The target is a protein of the DUF424 family, from a Candidatus Aenigmatarchaeota archaeon.

Target sequence: MPVVLDMPSNKFWSKVVKTKFDVLVAICDENIVGKEIEIERGFKVVASERFYKEKLINEEEAIELMKEATIGNLLGENIVKLAIEKNIISPEGVILIGEIPHAQFVKI

Its binding site consists mostly of strands, with flanking loops and a short helical stretch, and mixes hydrophobic side chains with polar and charged groups.

The starting design is a 70-residue minibinder: ERVLRARIVRGRIVLELDDGVEIHNVNAFIFRRPDGKLVVIELRDDRPVEVEFDNVKVVRSSDIGVRVVR

Each candidate applies a few swaps to the running best, and "position" always refers to the binder. All structures and outcomes here are computed predictions, not laboratory measurements.

## Candidate 1

The swaps are V to D at position 26 and F to W at position 29. Binder V26, in a loop, rests against target L75, I97 and H102. Binder F29, on a strand, sits among target L24, V25, A26, F51, I71, G72 and N73.

Swapping these in is predicted to leave a weaker binder. No reliable pose emerges, perhaps because aspartate brings a charge into largely hydrophobic surroundings.

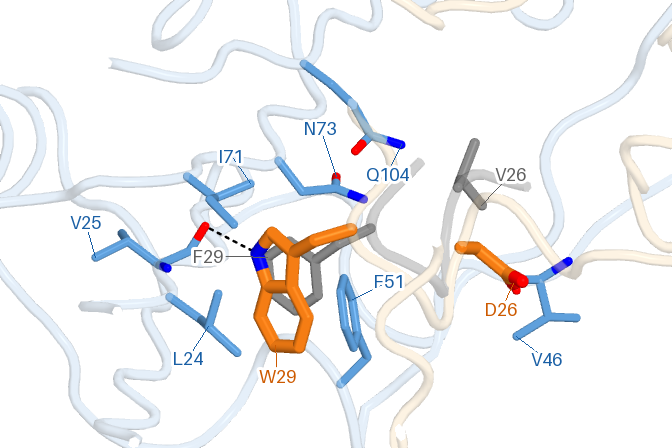
F to W at position 29 and V to D at position 26, with old side chains gray, new ones orange, and target residues including L24, F51 and N73 blue. Dashes in these pictures mark polar contacts in a single prediction; some don't hold up in repeat predictions, and the text doesn't count them.

## Candidate 2

Here we have V to T at position 21, H to I at 24, V to P at 26 and G to E at 65. Binder V21 has no steady partner, H24 touches target I95, V26 lies against target L75, and G65 grazes target G93 and Q104.

So altered, the binder is expected to bind far less readily. Its placement is uncertain. Adding proline and removing glycine both restrict the backbone, which may distort the loops.

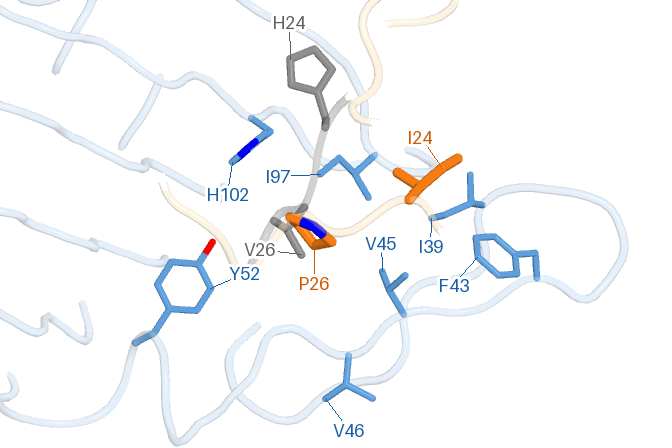
V to P at position 26 and H to I at position 24, near target V45, Y52 and I97.

## Candidate 3

This candidate pairs I to D at position 30 with I to W at position 64. The backbone of binder I30 hydrogen-bonds to target Q104, which binder I64 only brushes.

One would expect this variant to bind much more weakly than the running best. There is no dependable pose to interpret, though aspartate's poor fit to strands may contribute.

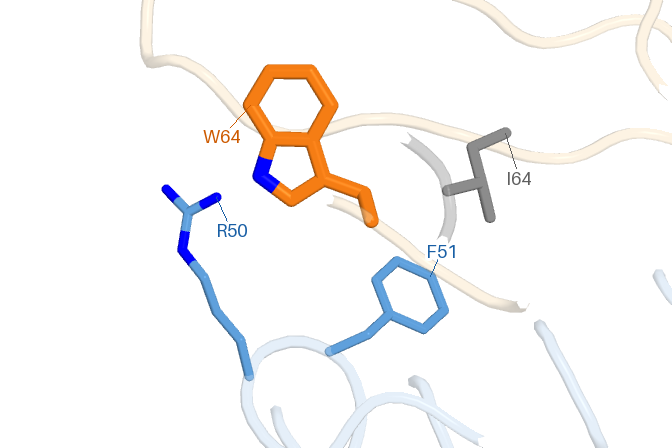
I to W at position 64 near target R50 and F51, with the old binder laid onto the new pose.

## Candidate 4

The swaps are N to H at position 27, I to L at both 30 and 41, and D to W at 46. Binder N27 hydrogen-bonds to the backbone of target V46 and S48. Binder I30 bonds to target Q104, I41 touches target L24, and D46 forms a salt bridge with target K15.

With these in place, the binder is predicted to fall far short of the running best. It finds no convincing pose, possibly because two polar anchors are replaced together.

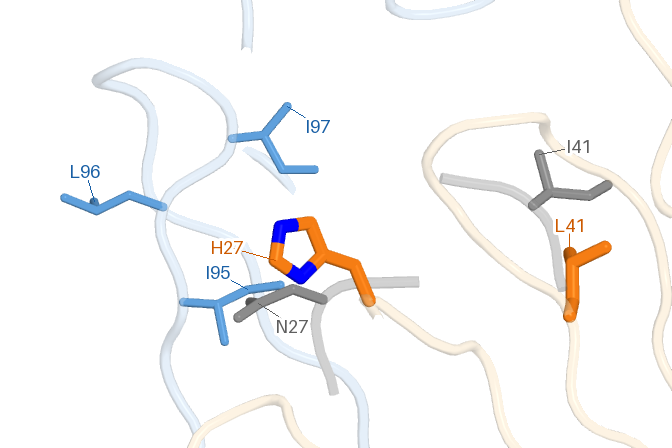
N to H at position 27 and I to L at position 41, with target I95, L96 and I97 and the old binder overlaid on the new pose.

## Candidate 5

Next come N to Q at position 27 and F to W at position 29. Both original side chains touch target F51, and the asparagine also bonds to the target backbone.

The variant is predicted to keep about the same affinity, so the starting design stays. The pose shifts: binder W29 keeps phenylalanine's neighbours and hydrogen-bonds to the backbone of target V25, while binder Q27 loses asparagine's bonds. Gains and losses may cancel.

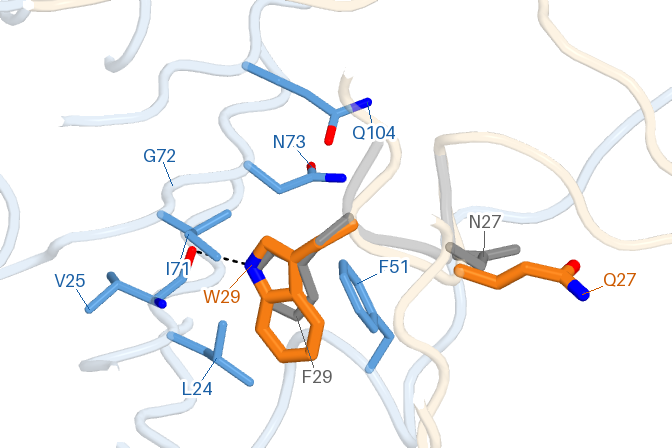
F to W at position 29 and N to Q at position 27, near target V25, F51 and I71.

## Candidate 6

The swaps are F to V at position 29, L to I at 43, D to Q at 46 and V to E at 69. Binder F29 fills the pocket beside target F51, L43 touches target K15, V17 and F51, D46 pairs with target K15, and V69 grazes target I108.

This variant's modelled binding falls well below the running best's. No trustworthy pose appears, and valine may be too small for the pocket.

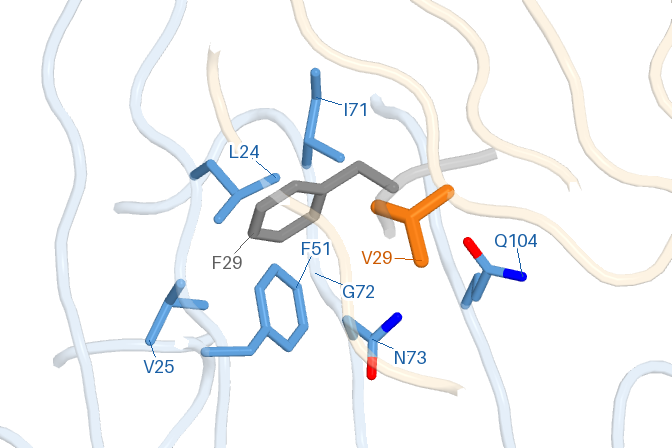
F to V at position 29, among target L24, F51 and I71.

## Candidate 7

Now take F to Y at position 29, in that same pocket, and D to T at position 46, opposite target K15.

These swaps are predicted to make a much weaker binder. Its pose is unresolved. Burying tyrosine's hydroxyl could be costly, as could losing the salt bridge, and we cannot separate the two.

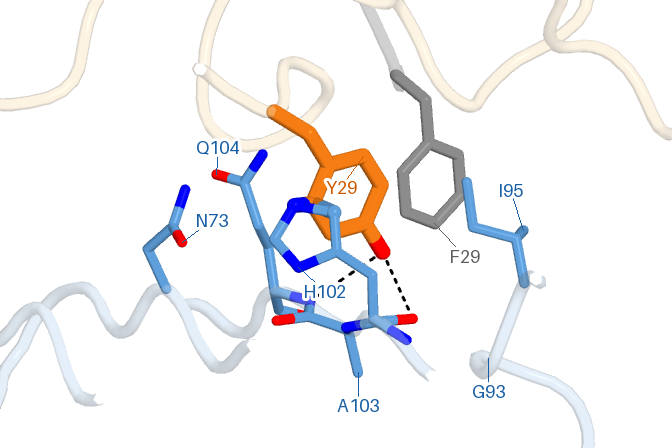
F to Y at position 29 near target N73, H102 and Q104, with the old binder superimposed on the new pose.

## Candidate 8

The swaps are V to T at position 26, against target L75 and I97, and I to L at position 30, whose backbone bonds to target Q104.

The binder is now expected to engage the target far less readily. It has no settled pose. Threonine resembles valine in shape, so its polarity is one suspect, and leucine's lower preference for strands is another.

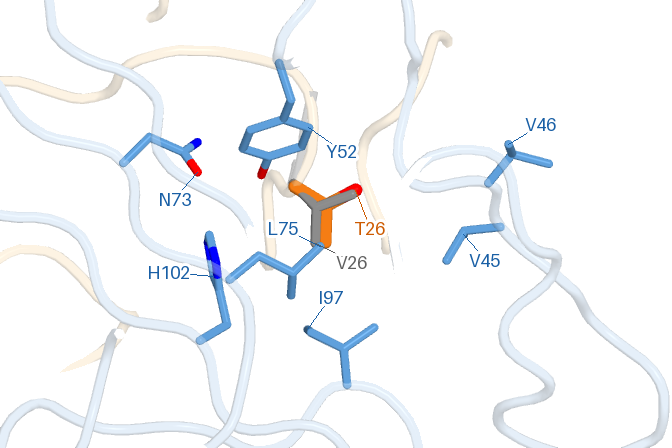
V to T at position 26, near target L75, I97 and H102.

## Candidate 9

Here we have V to M at position 14, V to I at 26, E to Y at 50 and R to S at 67. Binder V14 and E50 lack steady partners, V26 touches target L75, I97 and H102, and R67 skims target V106 and I108.

One would expect this variant to bind much more tightly, and it becomes the running best, carrying all four swaps forward. Binder I26 additionally reaches target V45, though valine's backbone bonds to target Y52 and N73 disappear. Binder S67 touches target I89, hydrogen-bonds to the backbone of target S90, and pairs backbone to backbone with target Q104 and V106. Binder Y50 bonds to target D22, and M14 grazes target F43.

Plausibly, the small serine lets the binder strand lie along the target strand while isoleucine fills more hydrophobic space, but no swap is tested alone.

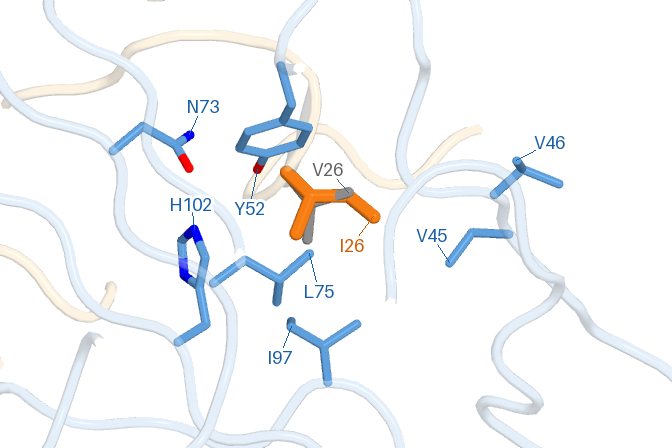
V to I at position 26, near target V45, L75 and I97.

## Candidate 10

The swaps are R to L at position 12, N to L at 25, I to L at 30 and D to I at 45. Binder R12 touches target I39 and forms a salt bridge with target E40. Binder N25 contacts target I95 and I97, its backbone bonding to target N73, H102 and Q104. Binder I30 meets target Q104, and D45 grazes target R50.

With these in place, the binder is predicted to underperform the running best by a wide margin. The salt bridge goes, and binder L25 loses the packing and the bond to target H102. Extra hydrophobicity apparently cannot replace these specific contacts.

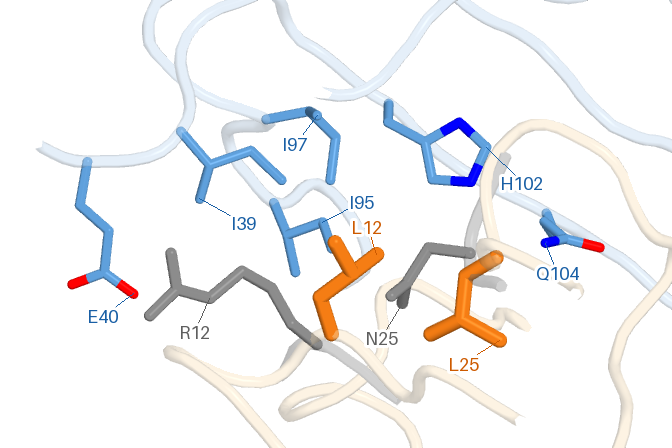
N to L at position 25 and R to L at position 12, near target E40, I97 and H102.

## Candidate 11

This candidate combines I to P at position 26, which touches target V45, L75, I97 and H102, with F to W at position 29, beside target F51.

The variant is predicted to lose affinity. Binder P26 no longer reaches target H102, and neighbouring binder N25 loses backbone bonds to target N73 and Q104. Since tryptophan makes the contacts tolerated in candidate 5, proline is the likelier cause.

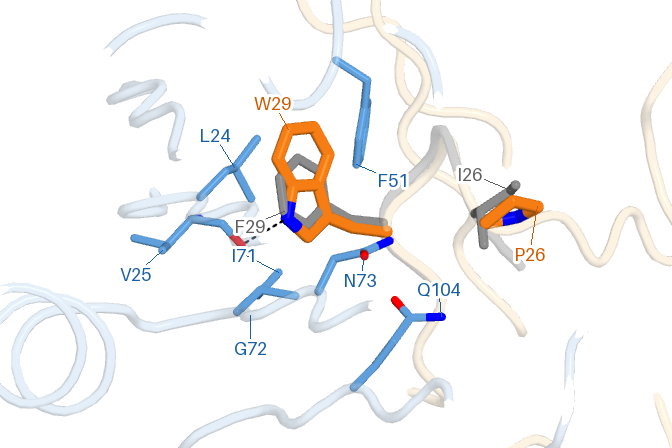
F to W at position 29 and I to P at position 26, near target V25, F51 and N73.

## Candidate 12

The swaps are F to T at position 29 and V to Q at position 69. Binder F29 occupies its pocket, while V69 now touches target F105 and K107 and pairs with the backbone of target V106 and I108.

Computed binding drops far below that of the running best. No clear pose remains, consistent with a small polar residue failing to fill the pocket, although glutamine may contribute.

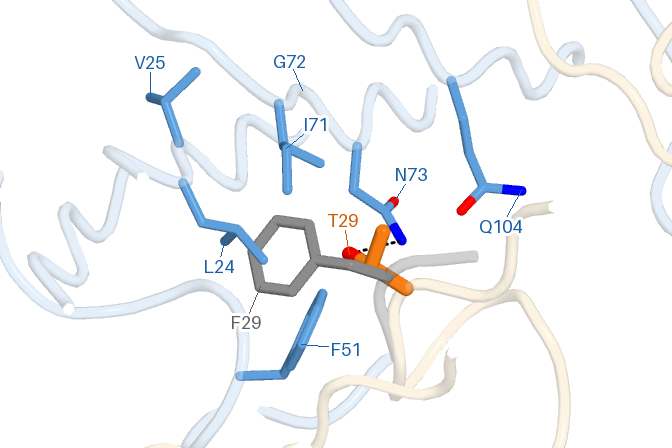
F to T at position 29, among target L24, F51 and I71.

## Candidate 13

Next are H to V at position 24, D to S at 35, R to E at 47 and R to K at 60. Position 47 lies on a strand and the rest in loops, none steadily touching the target in the running best.

Swapping these in is predicted to give a stronger binder, and all four carry forward. The new residues make no steady contacts either, so the interface does not explain the gain.

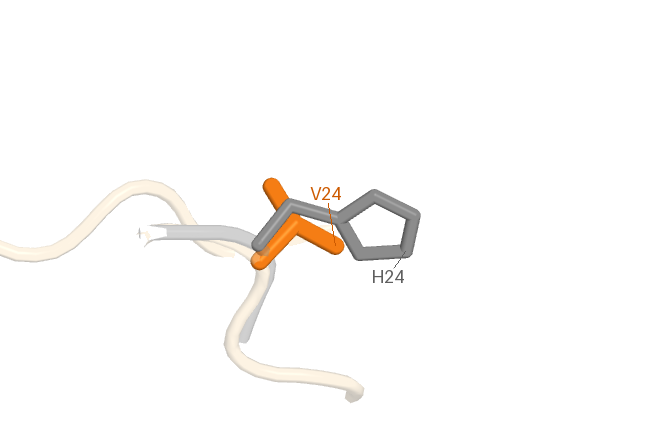
H to V at position 24, with no target residue close enough to draw.

## Candidate 14

The swaps are I to E at position 8 and E to R at position 42, both strand sites without a steady target partner.

The binder is now expected to bind more readily, and it becomes the running best. Neither new residue engages the target, and some contacts with target I95 and Q104 are lost elsewhere, leaving the improvement unexplained.

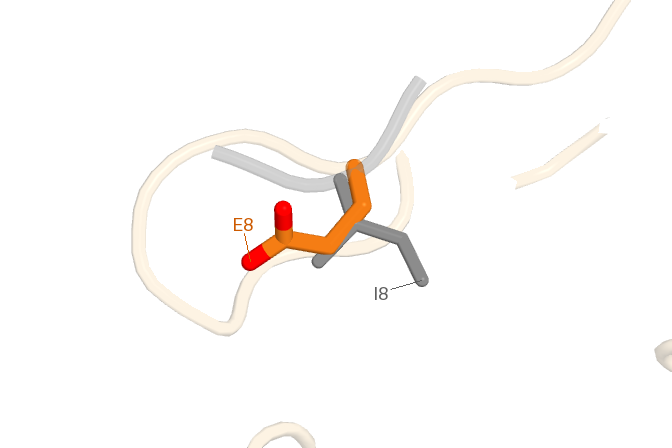
I to E at position 8, with no target residue within drawing range.

## Candidate 15

Here we have V to L at position 24, I to W at 26, D to S at 46 and V to M at 69. Binder V24 grazes target Q104, I26 sits against target V45 and L75, D46 pairs with target K15, and V69 touches target K107.

One would expect much weaker binding than the running best's. Binder W26 reaches further, to target I37, A47 and Y52, but binder N25 loses its bond to target Q104, and N27 its bonds to target V46 and S48. The bulky ring may displace its own loop.

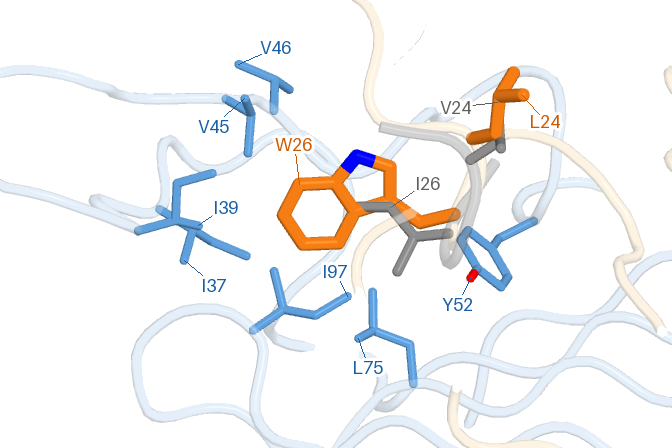
I to W at position 26 and V to L at position 24, near target I37, V45 and Y52.

## Candidate 16

The swaps are N to L at position 25, D to E at 45, Y to F at 50 and I to Y at 64. The backbone of binder N25 bonds to target N73, H102 and Q104. The others make only glancing contact: D45 with target R50, Y50 with target T19 and D22, and I64 with target I95.

With these in place, the binder is predicted to trail far behind the running best. Binder E45 gains a salt bridge with target R50, but L25 loses the bonds to target N73 and Q104, and contacts with target I39 and E40 slip. As in candidate 10, leucine may alter the loop's shape.

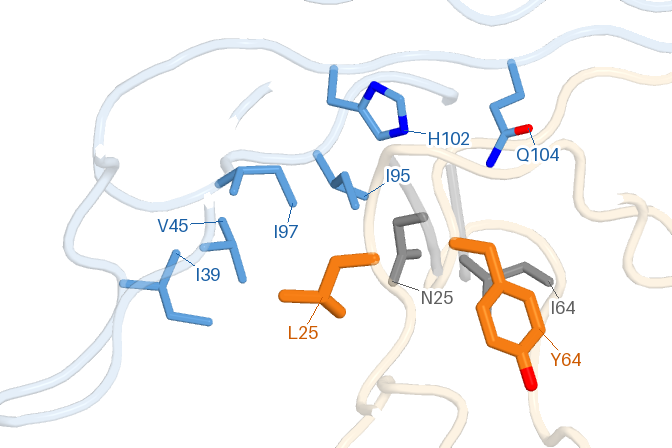
N to L at position 25 and I to Y at position 64, near target I95, H102 and Q104.

## Candidate 17

Now consider N to I at position 27, F to L at 29, I to L at 30 and V to D at 69. Binder N27 bonds to target V46 and S48, F29 fills its pocket, I30 bonds to target Q104, and V69 pairs with target V106 and I108.

The variant is predicted to lose a great deal of affinity. It cannot be placed reliably, probably because several anchors change at once.

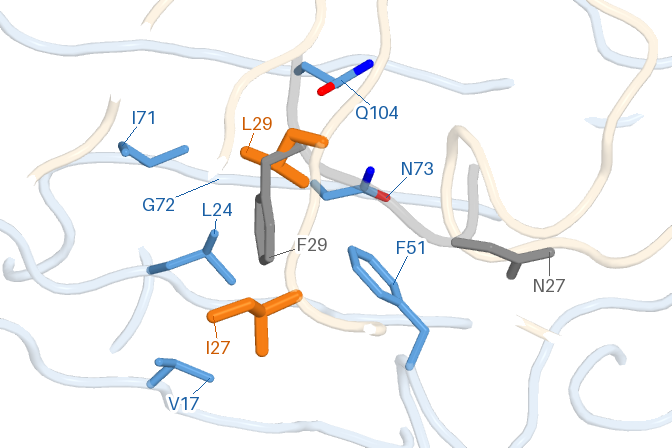
F to L at position 29 and N to I at position 27, near target L24, F51 and I71.

## Candidate 18

The swaps are R to N at position 10 and G to E at position 65. Binder R10 forms a salt bridge with target E40, and G65 pairs with the backbone of target Q104.

This variant's predicted binding is far poorer than the running best's. Binder N10 still hydrogen-bonds to target E40, but E65 loses contact, and binder S67 lets go of target I89, S90 and Q104. A side chain at position 65 may peel this segment away.

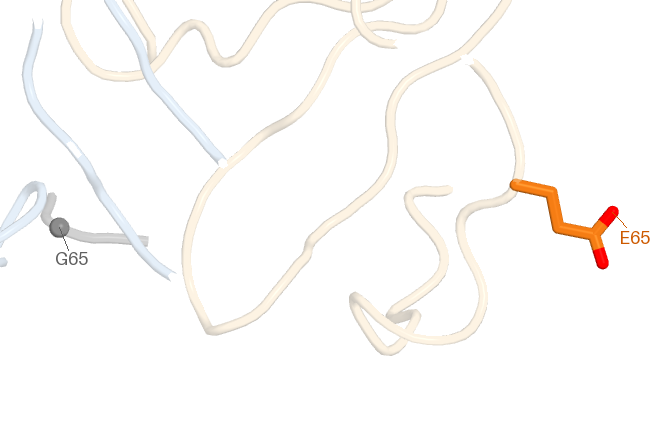
G to E at position 65, with the old binder laid onto the new pose and no target residue near enough to draw.

## Candidate 19

Here we have N to V at position 25, F to A at 31, L to F at 43 and S to N at 67. Binder N25 bonds to target N73, H102 and Q104, F31 touches target I71 and V106, L43 touches target V17 and F51, and S67 lies against target I89 and F105.

These swaps are predicted to leave a much weaker binder. Binder N67 and F43 add contacts, but V25 keeps only the bond to target Q104, and A31 no longer reaches target I71. Those losses may outweigh the additions.

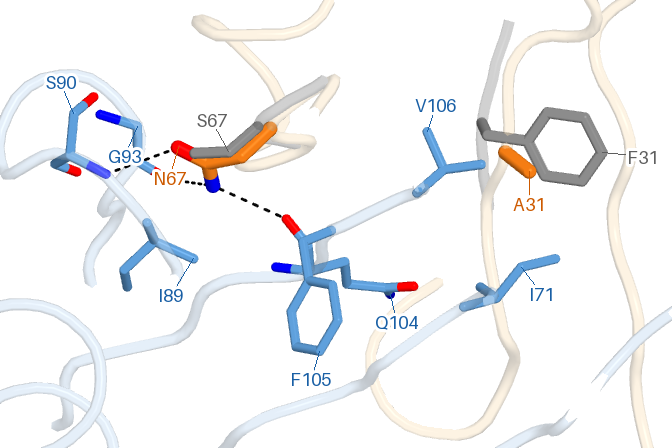
S to N at position 67 and F to A at position 31, near target I71, I89 and V106.

## What this target wants

The overall best is candidate 14, which also carries the swaps of candidates 9 and 13. It is predicted to bind far better than the starting design, with a confidently modelled interface.

Final sequence: ERVLRAREVRGRIMLELDDGVEIVNINAFIFRRPSGKLVVIRLRDDEPVYVEFDNVKVVKSSDIGVSVVR

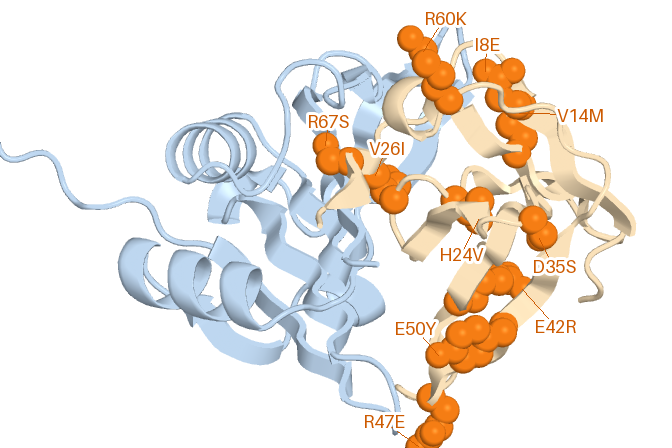
The whole final complex, with the target pale blue, the binder pale orange, and side chains that differ from the start as orange spheres.

Because every candidate combines swaps, preferences at single positions are inferences. The predictions favor a hydrophobic centre. Binder position 29 suits phenylalanine in the pocket around target L24, F51 and I71, and appears to tolerate tryptophan. Position 26 suits a medium, branched side chain such as isoleucine against target V45, L75 and I97. Binder I23, F31, I41 and L43 extend this packing.

Around that centre, they favor preserving hydrogen bonds that involve the backbone. This means asparagine at positions 25 and 27, isoleucine at 30, and glycine, serine and valine at 65, 67 and 69, pairing along target Q104 to I108. At the rim, binder R10 and R12 complement target E40, and binder D46 complements target K15.

The predictions disfavor designs with smaller or hydroxyl-bearing residues at position 29, with polar residues, proline or tryptophan at 26, with hydrophobic replacements at 25, or with glutamate at 65. Above all, they argue against adding contacts at the expense of the loop's hydrogen bonds or the strand pairing.